The target is a bacterial cupin domain-containing protein.

Target sequence: MTAKLKYFTTFCVLFVVSCSSMPADTASRCPNWPIRTRSEQQDIHEDWGSLTWLAGTQYGNADGLVLGRVVLKAGMSNPRHRHPKCEEVLYMLKGRIVHSLGNESYTLSAGDTMTIPAGVFHGARCIGDEDADMIVAYSEGIRMFEKESYAPR

Starting minibinder sequence: MVLEVDLNDEEAYDLIYRIMKEINKNGLDPTKPVIVITKDYVFTAYLDHQGNVVFIKGLREDALR

The predicted pose of the binder on its target:
Amino acid sequence: MTAKLKYFTTFCVLFVVSCSSMPADTASRCPNWPIRTRSEQQDIHEDWGSLTWLAGTQYGNADGLVLGRVVLKAGMSNPRHRHPKCEEVLYMLKGRIVHSLGNESYTLSAGDTMTIPAGVFHGARCIGDEDADMIVAYSEGIRMFEKESYAPR
Amino acid sequence: MVLEVDLNDEEAYDLIYRIMKEINKNGLDPTKPVIVITKDYVFTAYLDHQGNVVFIKGLREDALR
């Protein structure tokens, strides 16, 4: 087997870092950078609730984090999943959820935060009669998402 | 894009993440999957409508059928 790709990449990265050109990175900025306005944000509606991504690489305003707002309708759940490359912190604005983390589960209410370490499977279910509303933050500019179960054919 | 590499699982995750970050940063259409094949596994990644880099890890034997 050939040498690991890491050694080859390391040489190339050192040479490239001496280049001071910035045009490609600035060309991918959102239109009103450094502000991304509410009108530029798209609400993604699902049967279980909604997602609004506020910041991230895809949106042209952050390369080091993703920031979002999530609404989970009363009684609804997301599938268990993990983020192999990023730590997540969520902040409850409203409602109550039962949130799994590995083999444990925790109940969260408005004002609570929860840390989800990179690579740990987790999922949330909204409990009670009120929708859950939360801010979510990820420690990388792209949110890698891996479902716990391999999809059947 | 299909890459066959001599990497362990953690290194494969890192490689896919870096590729998807560069594709997304440059405005390319990431709906075409990136496939990384290791000794035992096939890793598939793509960008979904929710902005996730969706990651699927399958056994190499199953993926080659």

All structures and binding effects described here are computed predictions, not measurements.

## Candidate 1: E10K

Glu10, in the binder's helix, forms a salt bridge with target Lys85. What is the consequence for binding of reversing its charge with E10K?

Prediction: Binding is essentially unaltered. The candidate cannot be placed reliably on the target, so its contacts are unknown, but the result suggests that this salt bridge is dispensable. The starting design remains the parent sequence, on which the next mutations are made.

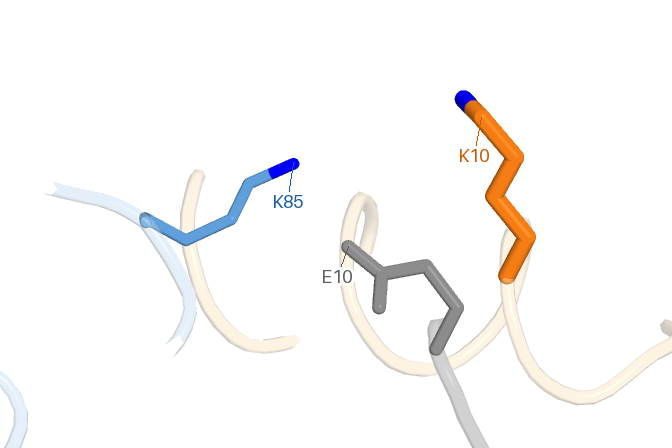
E10K beside target Lys85, with the old side chain in gray, the new one in orange and the target in blue. Here and below, any dashes link polar atoms that lie close in one sampled model; the text counts only contacts that most of the models share.

## Candidate 2: D14M/L47K

The binder's helical Asp14 also pairs with target Lys85, while Leu47, in strand 3, grazes target Gln58. Should D14M/L47K go into affinity maturation?

Prediction: Optional; binding seems unaffected. The modelled placement is too uncertain to show what either new side chain does, and neither mutation is kept.

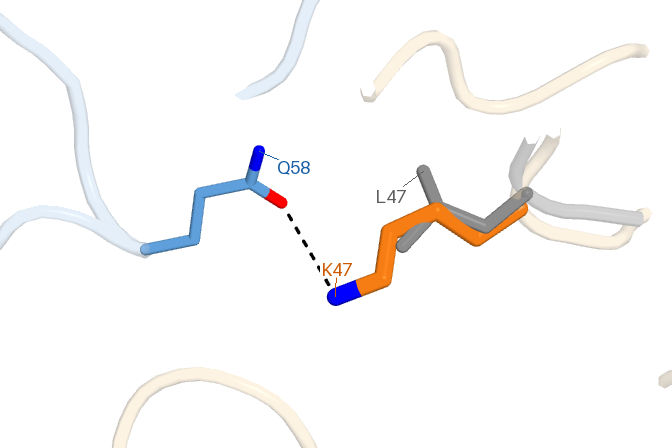
The L47K mutation, shown with target Gln58.

## Candidate 3: F55K

Phe55, in binder strand 4, rests against target Met144 and Glu146, and its backbone hydrogen-bonds to that of target Phe145. If we introduce F55K, should we expect the binder to improve?

Prediction: No, expect a decline. No dependable bound structure emerges, though a charged lysine is plausibly a poor neighbour for the nonpolar Met144. The parent sequence stands.

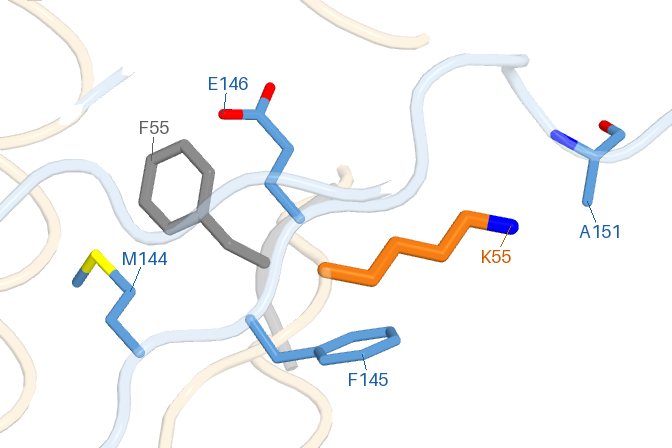
F55K laid onto the parent's pose, with target Met144, Phe145, Glu146 and Ala151.

## Candidate 4: F55V

Valine now replaces the same binder phenylalanine beside target Met144 and Glu146. Does binding get worse or better with F55V?

Prediction: Better, most likely. Val55 gives up Glu146 but keeps the Met144 contact and the backbone bond to target Phe145. Elsewhere, binder Tyr41 meets target Pro152, and binder Tyr17 leaves target Lys85. Valine probably suits this site because it is nonpolar, compact and branched at the beta carbon, a shape that favours strands. F55V joins the parent sequence.

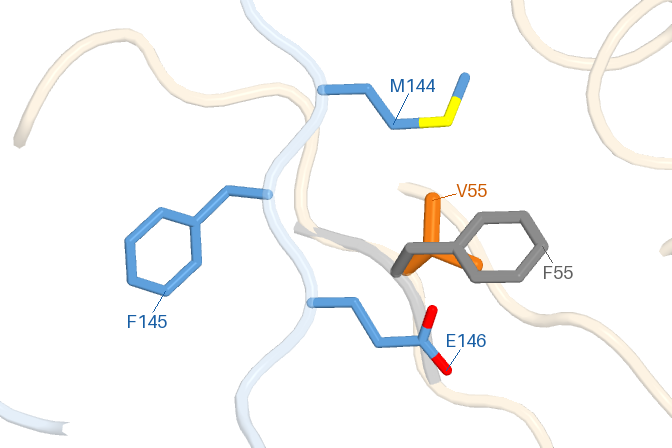
F55V with target Met144, Phe145 and Glu146.

## Candidate 5: Y13F

Tyr13, in the binder's helix, hydrogen-bonds to target Arg82 and Glu146 and lies against Pro84 and Glu146. How does Y13F look for binding?

Prediction: Poor; binding is expected to deteriorate. The new contacts cannot be assigned with confidence. Since phenylalanine lacks only the hydroxyl of tyrosine, the loss of that group's hydrogen bonds is the likely cause. Tyr13 stays.

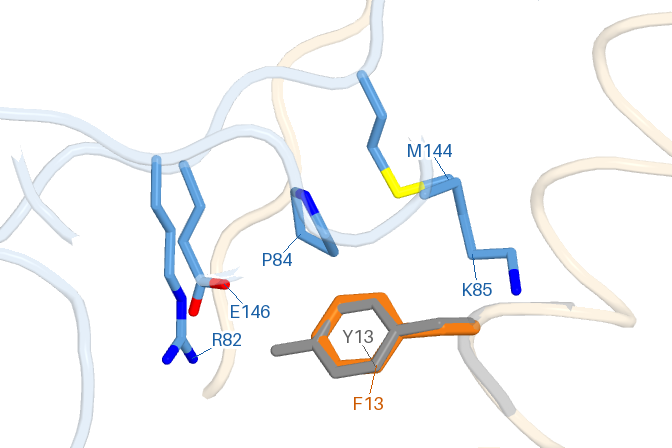
Y13F laid onto the parent's pose, with target residues including Arg82, Pro84 and Glu146.

## Candidate 6: Y13L

Leucine puts an aliphatic side chain where binder Tyr13 meets target Arg82, Pro84 and Glu146. Does Y13L help or hurt?

Prediction: It hurts. The bound arrangement is uncertain, but leucine has neither a flat ring to lay against proline nor a hydroxyl for the charged pair, so nonpolar bulk alone appears insufficient. The mutation is dropped.

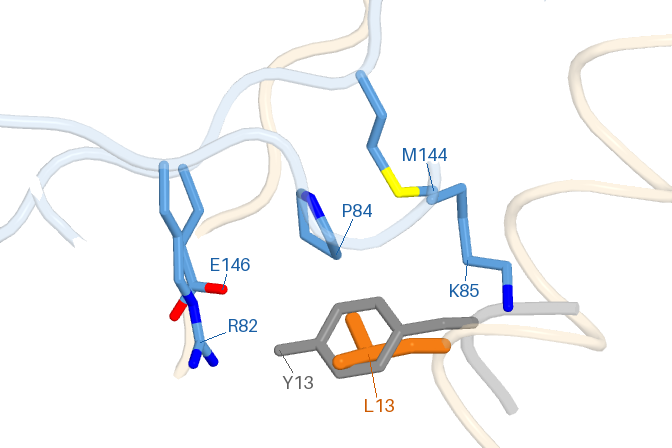
Y13L with target Arg82, Pro84, Lys85, Met144 and Glu146.

## Candidate 7: I56V

Ile56, in binder strand 4, leans on target Tyr150. What does trimming one carbon with I56V do to binding?

Prediction: Binding stays about the same. The binder shifts on the target, Val56 only brushes Tyr150, and binder Tyr41 loses target Pro152. The exact fit of isoleucine seems to matter little here. The parent sequence is unchanged.

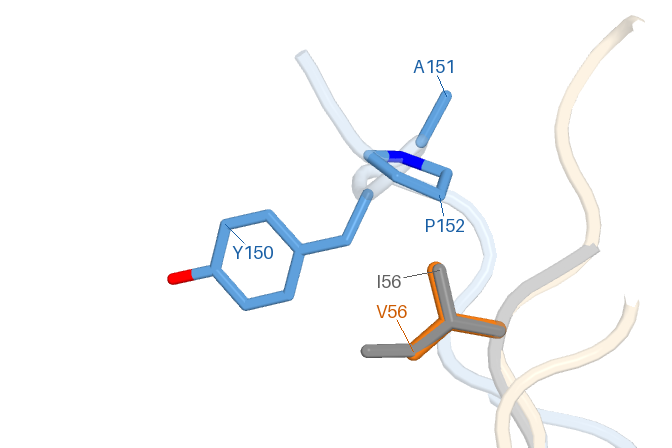
I56V with target Tyr150, Ala151 and Pro152, the parent laid onto the new pose.

## Candidate 8: H49Y

His49, in a binder loop, hydrogen-bonds to target Glu46. Does H49Y belong in a round of affinity maturation?

Prediction: It is optional, with no apparent effect on binding. Tyr49 finds no lasting partner, while binder Tyr17, Asn24 and Gln50 gain contacts with target Lys85, Ile142 and Ile44, respectively. Either the histidine's bond is worth little or these gains offset it. The mutation is not carried forward.

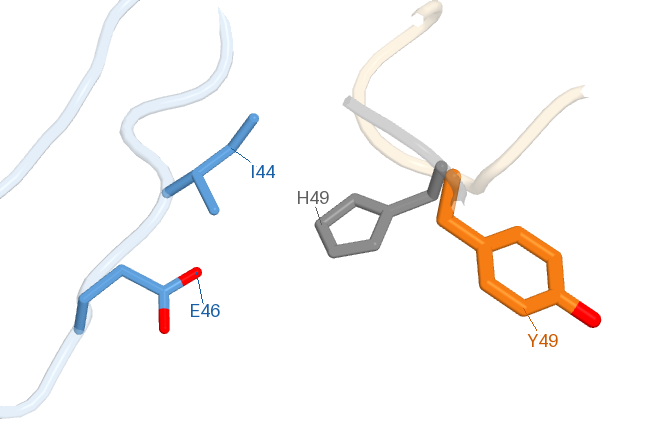
H49Y with target Ile44 and Glu46.

## Candidate 9: I56E/K57A

In binder strand 4, Ile56 touches target Tyr150 and Lys57 touches target Pro152. If we introduce I56E/K57A, should we expect an improvement?

Prediction: Yes, improvement is expected. Glu56 still rests on Tyr150, while Ala57 makes a backbone-to-backbone hydrogen bond with it and fits against target Ala151 and Pro152. Binder Asp9 and Tyr13 also reach Pro152, and Tyr17 regains target Lys85. The target's C-terminal tail seems to settle more closely against the binder, although this candidate cannot tell us which mutation is responsible. Both enter the parent sequence.

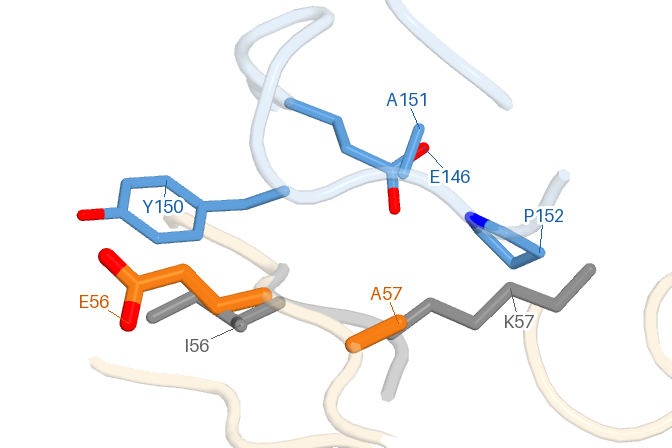
I56E/K57A with target Glu146, Tyr150, Ala151 and Pro152.

## Candidate 10: Y13L

In the current parent sequence, binder Tyr13 touches target Pro152 as well as Arg82, Pro84 and Glu146. Is binding worse or better with Y13L in this setting?

Prediction: Much worse, most likely. There is no trustworthy structure to inspect, but the penalty may be larger than before because the tyrosine now also helps seat the target's tail. Tyr13 is retained.

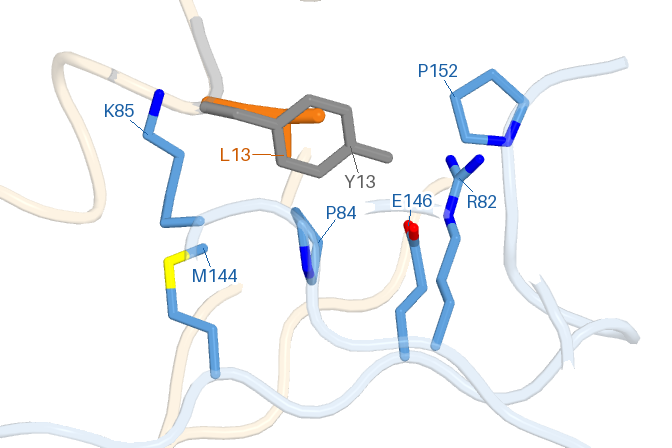
Y13L laid onto the parent's pose, with target residues including Arg82, Pro84, Glu146 and Pro152.

## Candidate 11: N24I

Asn24, near the end of the binder's helix, sits against target Gln58 and Ile142. How does N24I look for binding?

Prediction: Very promising, with a large gain expected. Ile24 nestles against Thr57 and Gln58 in a short target helix. Binder Tyr13 and Tyr17 pick up target Met144 and Ile142, respectively, and binder Lys21 hydrogen-bonds to the backbone of target Asp63. Binder Glu10 loses its salt bridge, and the backbone of binder Gly51 loses a bond to Gln58.

Isoleucine probably covers the carbon-rich parts of Thr57 and Gln58 better than polar asparagine could, and it is also more comfortable in a helix. N24I joins the parent sequence.

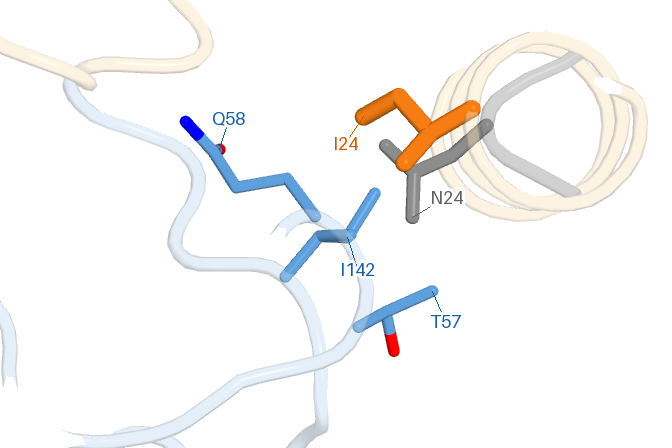
N24I with target Thr57, Gln58 and Ile142.

## Candidate 12: Y41K

Tyr41, in binder strand 3, contacts target Pro152 and hydrogen-bonds to the backbone of target Arg153. Does Y41K help or hurt?

Prediction: Neither. Lys41 makes no consistent contact, binder Tyr13 and Phe43 lose Pro152, and binder Ala57 loses its bond to target Tyr150. These tail contacts seem to contribute less than the structure would suggest. The parent sequence keeps Tyr41.

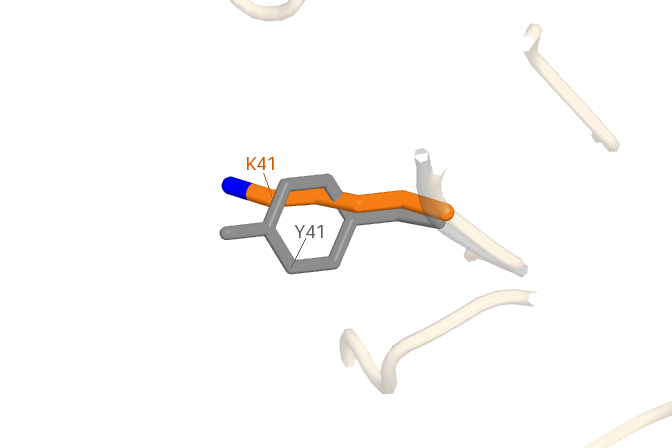
Y41K, with the parent laid onto the new pose.

## Candidate 13: Y13R

Binder Tyr13 bonds to target Arg82 and Glu146, with target Pro84, Met144 and Pro152 around it. What is the binding consequence of Y13R?

Prediction: Reduced binding. Arg13 forms a salt bridge with Glu146 and still touches Pro84, but it brings a positive charge close to Arg82. The binder shifts, and its Ile16 loses Met144. Repulsion and disturbed packing probably outweigh the new salt bridge, and the mutation is set aside.

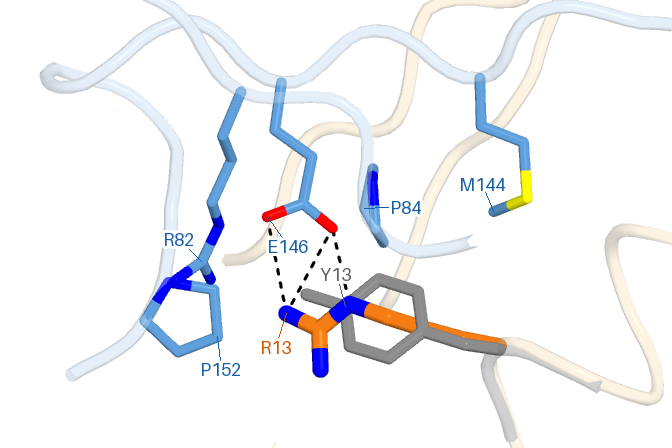
Y13R with target residues including Arg82, Pro84 and Glu146, the parent laid onto the new pose.

## Candidate 14: Q50R/V55F

Gln50, in a binder loop, hydrogen-bonds to target Glu46, touches Leu51 and makes a backbone hydrogen bond to Trp53. Binder Val55 contacts target Met144 and pairs with the Phe145 backbone. Should Q50R/V55F go into affinity maturation?

Prediction: No; it seems to undermine binding severely. Locally, little explains this: Arg50 keeps its partners and forms a salt bridge with Glu46, while Phe55 adds target Glu146. However, binder Tyr13 no longer packs against target Glu146 or Pro152, and binder Ile16 loses Met144.

The larger ring may crowd these neighbours, which would agree with candidate 4, but Q50R is not tested alone and may share the blame. Neither is kept.

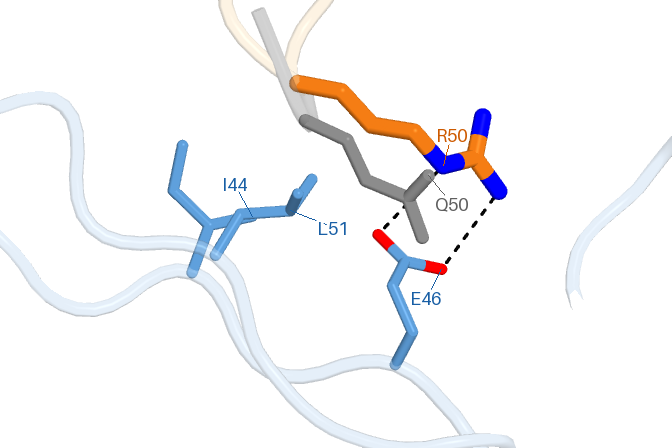
The Q50R mutation, shown with target Ile44, Glu46 and Leu51.

## Candidate 15: A57W

Binder Ala57 pairs with the backbone of target Tyr150 and touches Pro152. Should we expect the binder to improve with A57W?

Prediction: No, expect no meaningful change. Trp57 instead hydrogen-bonds to target Glu146 and lies against Arg153. Binder Glu10 regains target Lys85, but binder Tyr13 and Tyr41 lose Pro152, and Tyr13 loses its packing against Glu146. The exchange appears roughly even, and Ala57 stays.

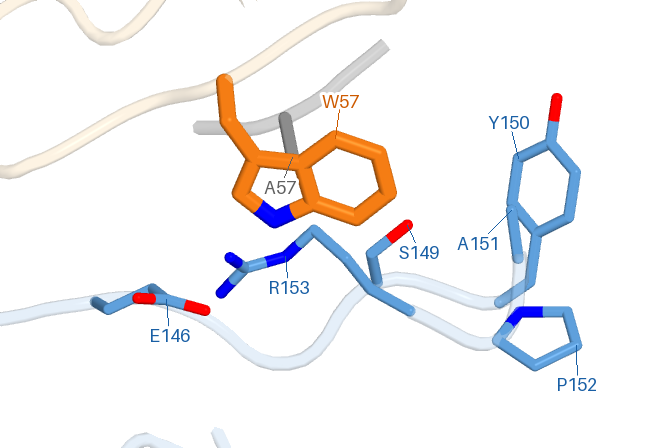
A57W with target residues including Glu146, Tyr150, Pro152 and Arg153.

## Candidate 16: I16T

Ile16, in the binder's helix, presses against target Met144. Does binding get worse or better with I16T?

Prediction: Far worse, most likely. Thr16 has no stable contact with the target, and the binder shifts. Its Tyr13 loses the bond to target Arg82 and its packing against Pro84 and Glu146. New polar links from binder Lys21, Tyr46 and Gly51 to target Glu140, Lys147 and Gln58, respectively, do not compensate. The smaller, more polar threonine probably fails to enclose Met144 and hold Tyr13 in position. Ile16 remains.

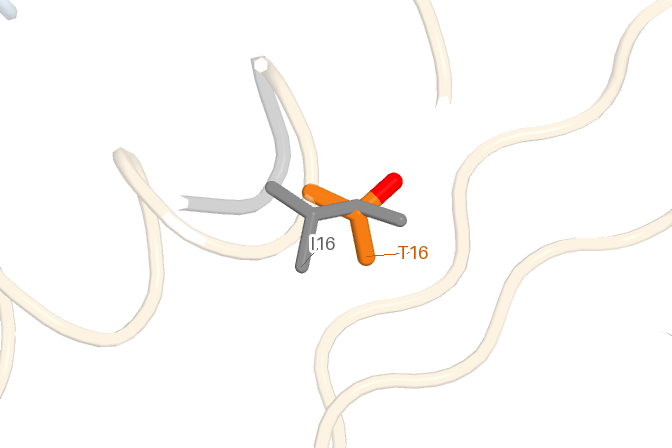
I16T, with the parent laid onto the new pose.

## Candidate 17: A57K

This mutation restores the starting lysine where binder Ala57 meets target Tyr150 and Pro152. How does A57K look for binding?

Prediction: Unremarkable, with binding about unchanged. Lys57 only skims target Glu146 and Pro152. Binder Tyr13 and Phe43 lose Pro152, and binder Tyr41 loses its bond to target Arg153. This tolerance hints that I56E mattered more than K57A in candidate 9, although the parent sequence has since changed and the contacts do not show why. The mutation is not adopted.

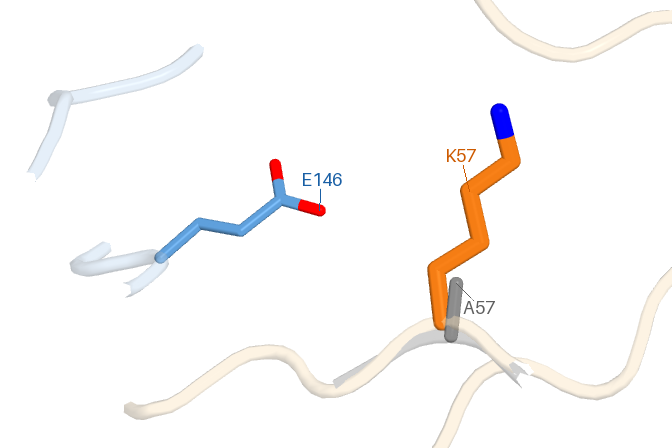
A57K with target Glu146, the parent laid onto the new pose.

## What the predictions favour

The best design in the series carries N24I/F55V/I56E/K57A. It is predicted to bind far better than the starting sequence, and its interface is modelled with confidence.

Final sequence: MVLEVDLNDEEAYDLIYRIMKEIIKNGLDPTKPVIVITKDYVFTAYLDHQGNVVVEAGLREDALR

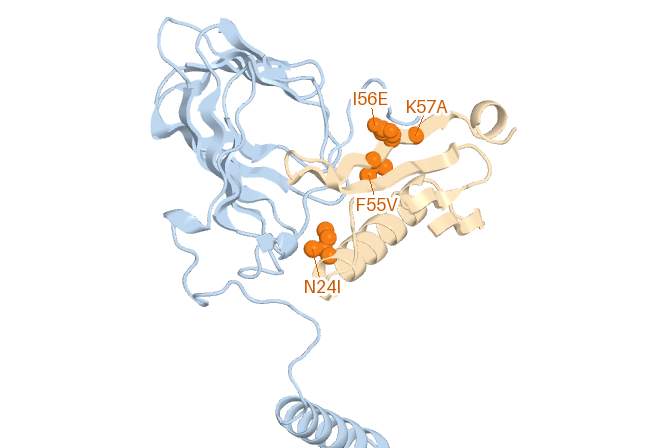
The final complex, with the target in pale blue, the binder in pale orange and the side chains that differ from the start as orange spheres.

The predictions favour a binder that surrounds target Met144 with well-fitted nonpolar surface, supplied here by Tyr13, Ile16 and Tyr17 in the helix and Val53 and Val55 in strand 4. That strand also pairs its backbone with target Arg143 and Phe145. Binder position 13 does best with tyrosine, whose ring can pack while its neutral hydroxyl bonds to both target Arg82 and Glu146. Position 16 prefers isoleucine to threonine, and position 55 prefers compact valine. Further along the binder's helix, isoleucine at 24 is strongly favoured over asparagine against target Thr57 and Gln58.

Binder Glu56 and Ala57 are favoured as a pair beside the target's tail, though position 57 also accepts lysine or tryptophan. The mutations tried at binder positions 10, 14, 41, 47 and 49 make little predicted difference. The changes to avoid are replacing Tyr13, making position 16 smaller and polar, and putting a lysine or a large ring at 55. A new salt bridge is not expected to make up for disturbed packing around target Met144.